The target is a DUF1488 domain-containing protein from an unclassified Variovorax.

Target sequence: MTSDAIYCFDRASVLFSIYPDGLTGRRVIAEISEDALRDLFGATGGGDSLVQACREHFGVIEQTALHHHRRDPTRPVALVTDDFSVSAVVSEA

Starting antibody Fv, with VH and VL each numbered sequentially: VH: QVQLVQSGSEVKKPGASVTVSCKASGYTFTSYLIHWVRQAPGQGLEWIGWIDPDTDFTNYGQKFEDRVSMTRETSISTAYMELRSLRSDDTAVYYCLTYGDRGGNLSAYWGQGTLVTVSS VL: DIQMTQSPSTLSASVGDRVTITCRASQTVGTRLAWYQQKPGKAPNILIYKTSNLANGVPARFSGGGSGTEFTLTISGLQPDDFATYYCQQTYLFPYTFGQGTKVEIK

Structure prediction before any mutation:
Amino acid sequence: MTSDAIYCFDRASVLFSIYPDGLTGRRVIAEISEDALRDLFGATGGGDSLVQACREHFGVIEQTALHHHRRDPTRPVALVTDDFSVSAVVSEA
Amino acid sequence: QVQLVQSGSEVKKPGASVTVSCKASGYTFTSYLIHWVRQAPGQGLEWIGWIDPDTDFTNYGQKFEDRVSMTRETSISTAYMELRSLRSDDTAVYYCLTYGDRGGNLSAYWGQGTLVTVSS
Amino acid sequence: DIQMTQSPSTLSASVGDRVTITCRASQTVGTRLAWYQQKPGKAPNILIYKTSNLANGVPARFSGGGSGTEFTLTISGLQPDDFATYYCQQTYLFPYTFGQGTKVEIK
Repeated sequence: MTSDAIYCFDRASVLFSIYPDGLTGRRVIAEISEDALRDLFGATGGGDSLVQACREHFGVIEQTALHHHRRDPTRPVALVTDDFSVSAVVSEA
Repeated sequence: QVQLVQSGSEVKKPGASVTVSCKASGYTFTSYLIHWVRQAPGQGLEWIGWIDPDTDFTNYGQKFEDRVSMTRETSISTAYMELRSLRSDDTAVYYCLTYGDRGGNLSAYWGQGTLVTVSS
Repeated sequence: DIQMTQSPSTLSASVGDRVTITCRASQTVGTRLAWYQQKPGKAPNILIYKTSNLANGVPARFSGGGSGTEFTLTISGLQPDDFATYYCQQTYLFPYTFGQGTKVEIK
């Protein structure tokens, strides 16, 4: 299940779905801030660029979101720049 | 000029359903979430959920999850909110709204509101 | 759900006054706090987003501040058009939640 990503202007974030129990399981809404997409994933413009960056780097974004959800399923998944390891960022460069 | 135009007022009995429509114009309908919010007479605002018009994906407040369905018809740029199993405390003005960026600052665009009255 | 509590519930003021409305969240919302103005019979209009950013077309006499759990809306030099009800809204977590409102009345 690839990206259902959409830019949410009121949150300044791209929203996307993760599936902690597999693609036939429950859907969890996660987000990544526009700042994280610009800082780490090459976004250079507005909403379309932000969504494109999320889609192009979805592997690391999804895994980070899943890690956050599995660590605390009672909290929303809202990724910011500091949620990504230096190793993950370097491998994308 | 972004505009959201909602359907007219409704009077319903408890246990019935209502569907409110929200027709969008002046922007690319599929690029922006549609939020639904309600306001009981003389009271504050309550967020119900959103729909992504591009994918038909939704996110509902837990209070409404079992009773609400949000849909859309992209060919006529119209979003719909259905609320089922109506109770008297569902009496409210229901608004659709979208957010956008006009001139570098956030804008919010609201429909005119739809009064739904639930009475026995 | 994050509860939002405004104070005061009603505020009486004169044209030219500086008025301040406060909004308290039951848990941190970071800076994800918006303010709306609503006049009778009309939909709300957004004034402030992300605590202190003026929304499009909003006059500079409106300003916002705060962080975490404590937020303010300030109107410097109240105008006749500003007599309305004001709502804060957290946009940190779904469901979004609003304060109960503050009515600003002419004295």

Every effect described here rests on a computed assessment of a predicted structure, and nothing was measured.

## Variant 1: VL 32 and 92

Two VL substitutions, R to D at position 32 and Y to L at position 92, were predicted to bind far worse than the parent, here the starting design. No reliable complex emerged. VL R32 had formed a salt bridge with target E31 and hydrogen bonds to target S13 and the R11 backbone, while VL Y92 bonded to R11 through its own backbone. Aspartate might repel E31, but neither substitution was tested alone.

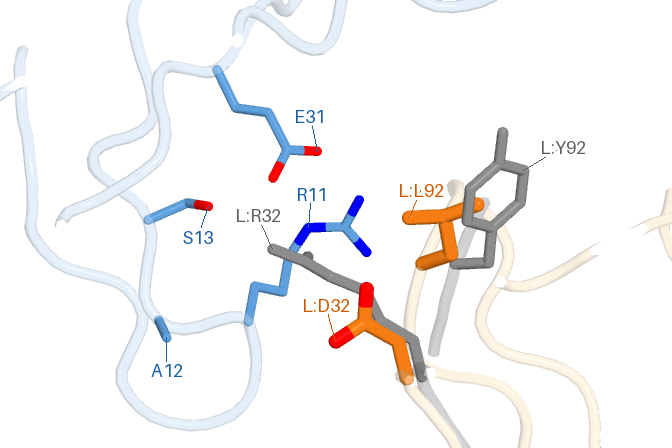
VL R32D and Y92L laid onto the parent's pose, with old side chains gray, new ones orange, and target R11, S13 and E31 blue. Here and below, any dashes link polar atoms that lie close in one sampled model; the text counts only contacts that most of the models share.

## Variant 2: VH 33

Changing L to F at VH position 33 left predicted binding about the same. The ring kept leucine's contacts with target I6 and C8 and also reached L15, but VL Y96 lost its hydrogen bond to target D10. This nonpolar patch apparently had room for a larger residue without rewarding it.

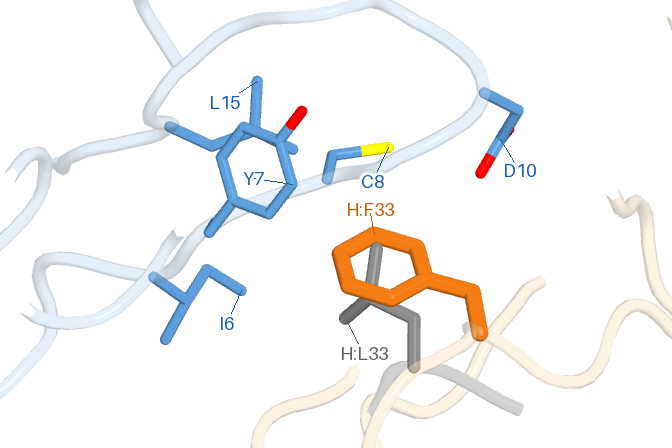
VH L33F with target I6, C8 and L15.

## Variant 3: VL 92

With Y to W at VL position 92, the variant came out level in the prediction. The hydrogen bond to target R11 survived, as expected for one made by the binder's backbone. Tryptophan added contact with target P76, while VH H35 lost its bond to target D10 and VH F57 its contact with target R27.

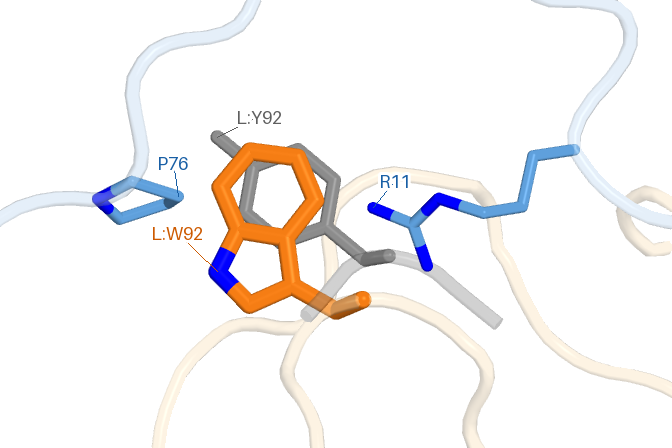
VL Y92W with target R11 and P76.

## Variant 4: VL 96

Y to L at VL position 96 was predicted to impair binding severely. Tyrosine had lain against target D10 and R11 and hydrogen-bonded to both. Leucine offers neither the ring nor the hydroxyl, a likely reason why the variant could not be placed with confidence.

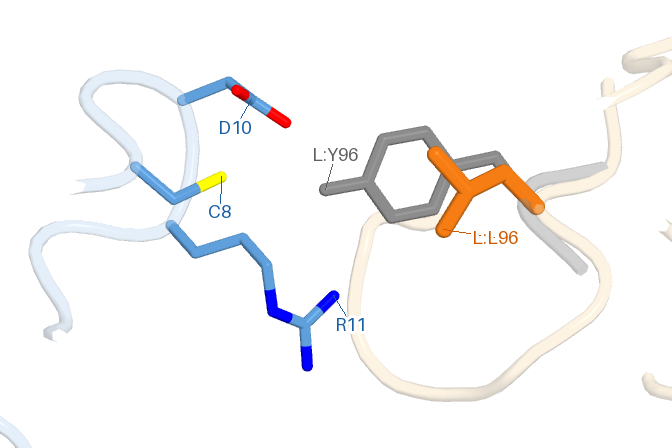
VL Y96L laid onto the parent's pose, with target D10 and R11.

## Variant 5: VH 100

The variant with G to D at VH position 100 came out far behind in the prediction, without a dependable binding mode. Glycine had only grazed target F9, so lost contacts explained little. The third VH loop may need glycine's flexibility or lack room for a side chain.

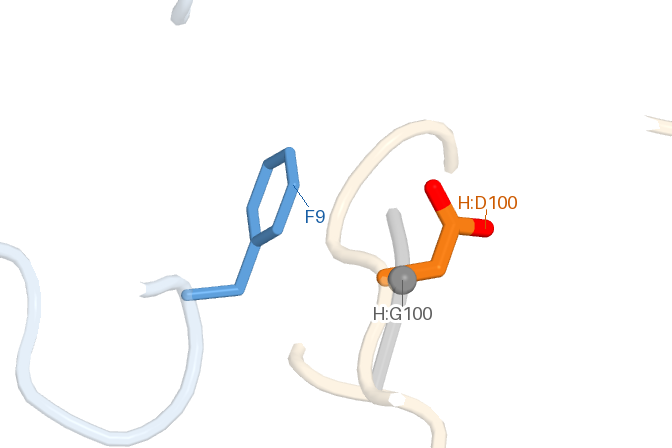
VH G100D beside target F9.

## Variant 6: VH 32 and 33

Combining Y to T at VH position 32 with L to G at VH position 33 gave much worse predicted binding and no trustworthy complex. VH Y32 had rested against target F9, and VH L33 against target I6 and C8. Shrinking both probably removed too much nonpolar surface, though their shares could not be separated.

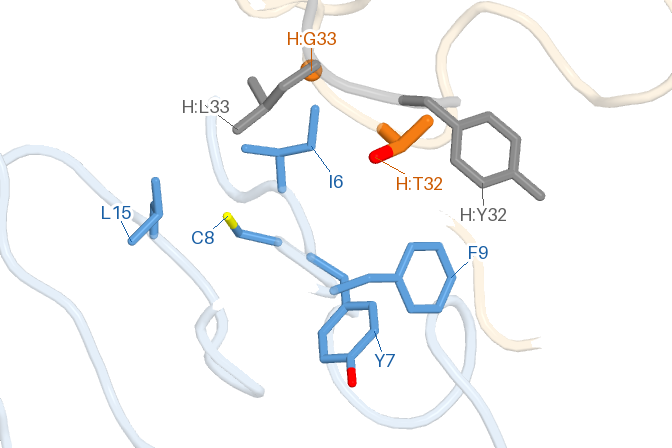
VH Y32T and L33G with target I6, C8 and F9.

## Variant 7: VL 93

L to F at VL position 93 made little difference to predicted binding. Phenylalanine still touched target P76 and extended to R75, while VH H35 lost its bond to target D10. Extra contact with this target loop seemed to be worth little.

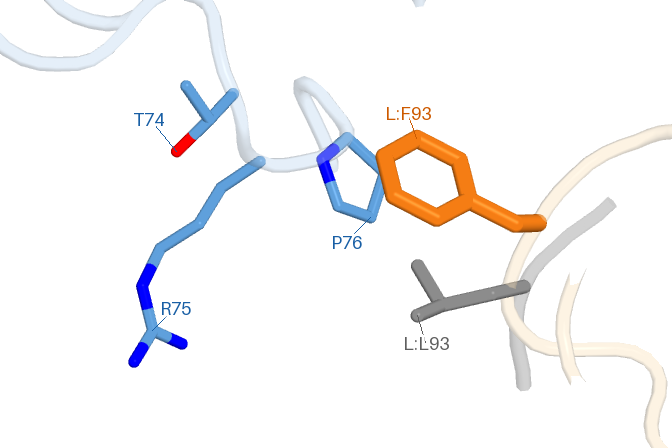
VL L93F with target R75 and P76.

## Variant 8: VH 100 and 101

G to Y at VH position 100, together with D to F at VH position 101, was predicted to bind far worse. VH D101 had contacted target F9, with VH G100 at its fringe. Aromatic rings might seem good partners for F9, yet no convincing complex formed in the model. Replacing the glycine may again have been the problem, although position 101 could also have contributed.

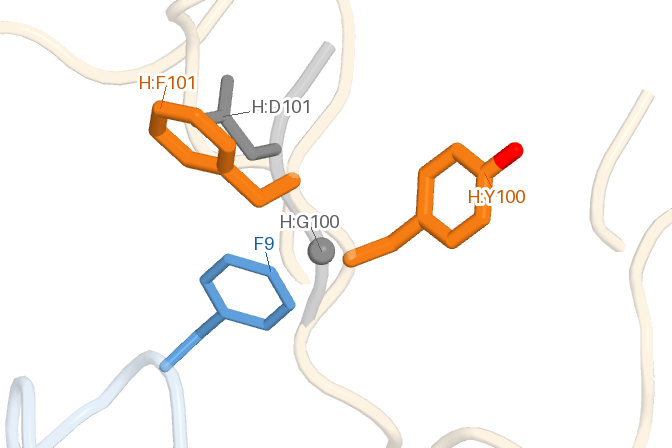
VH G100Y and D101F with target F9.

## Variant 9: VH 99 and VL 93

Pairing Y to P at VH position 99 with L to F at VL position 93 put the variant far behind in the prediction, with its placement unresolved. The original residues had touched target D10 and P76, respectively. Since the VL substitution was neutral alone, proline was the likelier cause: it removes the aromatic ring and constrains the loop backbone.

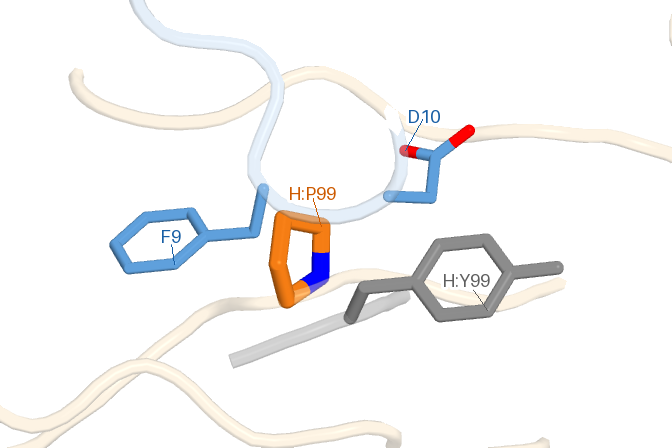
VH Y99P laid onto the parent's pose, with target F9 and D10.

## Variant 10: VL 94

Predicted binding was essentially unchanged by F to Y at VL position 94. Both rings lay against target R11. Elsewhere, VL T91 gained a hydrogen bond to the target D10 backbone, while bonds from VL Y96 to target R11 and from VH T58 to target R27 disappeared. The added hydroxyl made no bond of its own to the target.

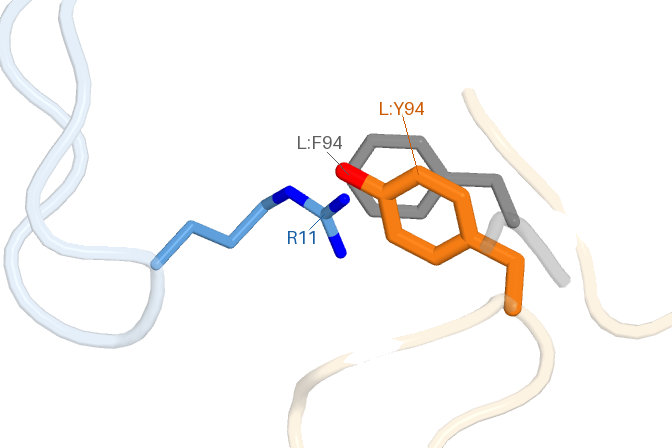
VL F94Y against target R11.

## Variant 11: VH 99

Y to V at VH position 99 was predicted to impair binding. Valine still touched target D10, but VH H35, F57 and L106 lost interactions with target D10, R27 and F9, respectively. The first two losses had been tolerated in variant 3, so the ring may have mattered more for supporting its own loop, including VH L106.

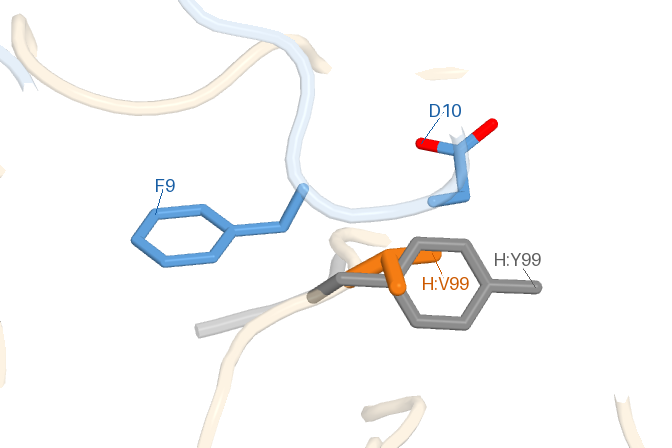
VH Y99V with target F9 and D10.

## Variant 12: VL 91

The variant carrying T to H at VL position 91 was predicted to bind better and became the new parent, the first to replace the starting design. Histidine kept the bond from its own backbone to target R11 and added one to the backbone of target D10. Its longer polar side chain plausibly secured this part of the target more firmly, even though VH H35 lost its bond to D10.

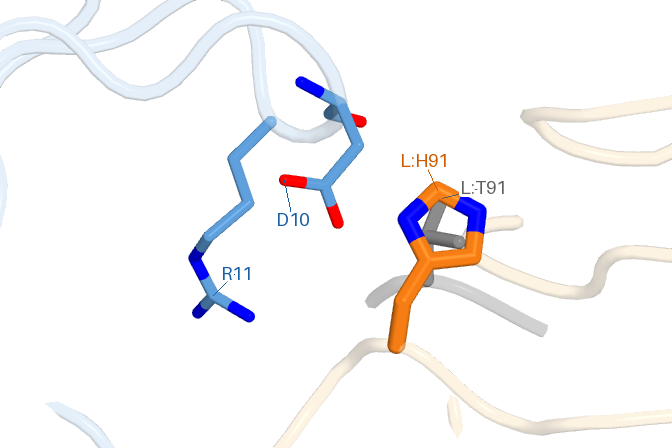
VL T91H with target D10 and R11.

## Variant 13: VH 58 and VL 96

On the new parent, T to S at VH position 58 plus Y to F at VL position 96 was predicted to impair binding greatly, leaving no credible complex. VH T58 had bonded to target R27 through its backbone, which serine could also do. Phenylalanine, however, lacks the hydroxyl for VL Y96's bonds to target D10 and R11. That loss was the more plausible cause, consistent with variant 4, but it was not isolated.

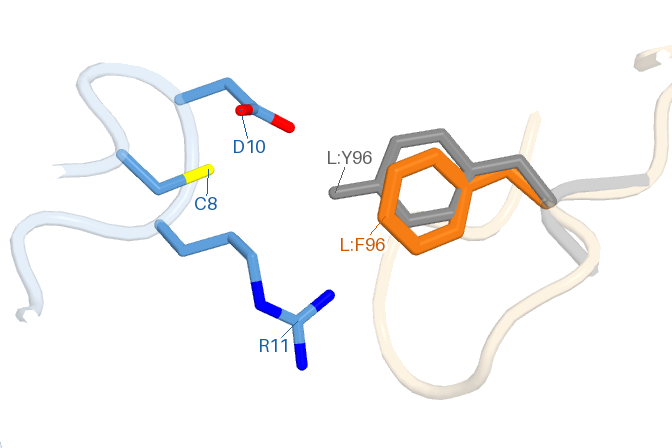
VL Y96F laid onto the parent's pose, with target D10 and R11.

## Variant 14: VH 52 and 99

D to N at VH position 52 and Y to F at VH position 99 together came out far ahead in the prediction, and both were carried forward. Asparagine kept the contact with target I6 and added a hydrogen bond to the target D4 backbone. Unlike aspartate, its amide can donate a hydrogen bond and brings no negative charge near D4. Phenylalanine preserved an aromatic ring against target D10. Either substitution, or both, could have produced the gain.

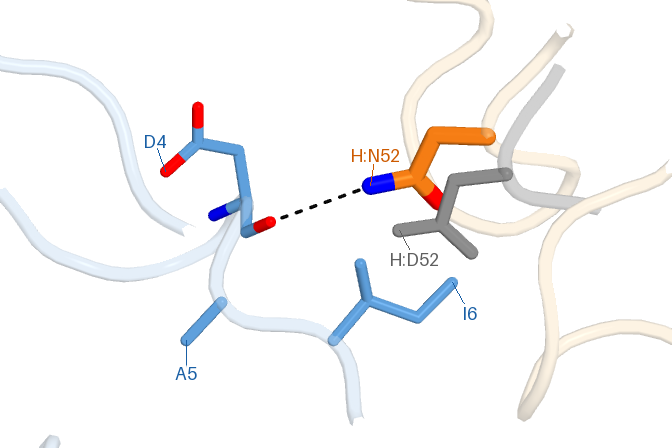
VH D52N with target D4, A5 and I6.

## Variant 15: VH 52 and VL 91

Reverting N to D at VH position 52 while changing H to D at VL position 91 was predicted to bind far worse, so the parent was retained. The binder adopted a different pose. Bonds from these positions to target D4, D10 and R11 vanished; VH D52 instead bonded to target Y19, and VL D91 met target G22 and L23. Negative charges near target D4 and D10 may have disfavored the original pose, though VH D52 had been compatible with it earlier.

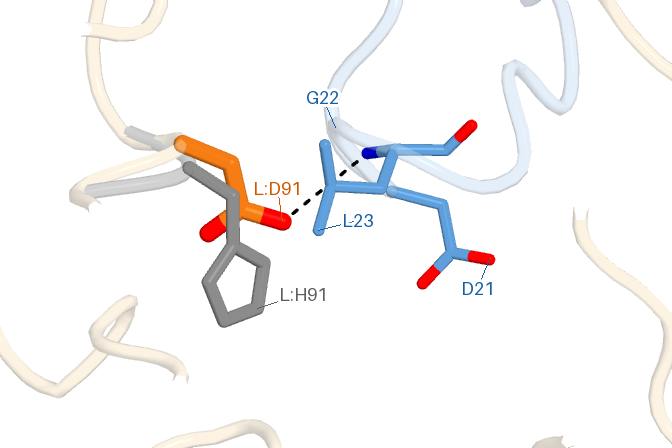
VL H91D with the parent laid onto the new pose, beside target D21, G22 and L23.

## What the predictions favor

The best design was variant 14, with VL T91H, VH D52N and VH Y99F. It had a confidently modelled interface and was predicted to bind far better than the starting design.

Final sequences: VH: QVQLVQSGSEVKKPGASVTVSCKASGYTFTSYLIHWVRQAPGQGLEWIGWINPDTDFTNYGQKFEDRVSMTRETSISTAYMELRSLRSDDTAVYYCLTFGDRGGNLSAYWGQGTLVTVSS VL: DIQMTQSPSTLSASVGDRVTITCRASQTVGTRLAWYQQKPGKAPNILIYKTSNLANGVPARFSGGGSGTEFTLTISGLQPDDFATYYCQQHYLFPYTFGQGTKVEIK

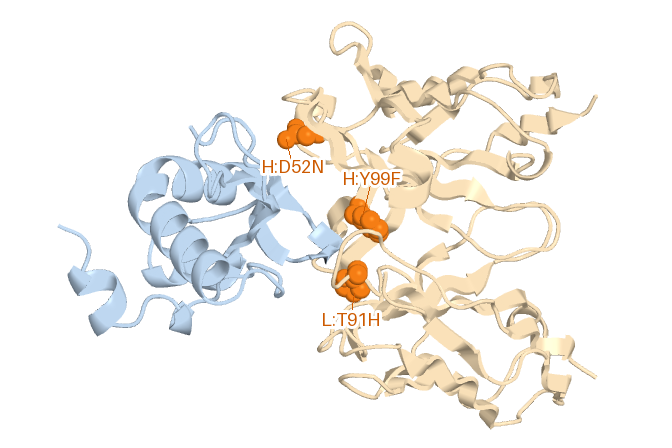
The final complex, with the target pale blue, the binder pale orange and the substituted side chains as orange spheres.

Around target D10 and R11, the predictions favored hydrogen-bonding rings: histidine at VL 91 and tyrosine at VL 96. VH 99 did best with an aromatic residue, with glycine beside it at VH 100. Near target D4 and I6, the best design used a neutral amide at VH 52, although its benefit was seen only alongside phenylalanine at VH 99.

Nonpolar contacts came from VH Y32 against target F9, leucine or phenylalanine at VH 33 against target I6 and C8, and VH W50, never varied, against target L15 and I29. VL R32 supplied a positive charge for target E31. Larger aromatic residues at VL 92, 93 and 94 were tolerated without predicted gain.

The predictions argued against replacing VH G100 or removing the ring at VH 99 or VL 96. On the weaker evidence of paired substitutions, they also disfavored shrinking VH 32 and 33, dropping the VL 96 hydroxyl, and placing aspartate at VL 32 or 91.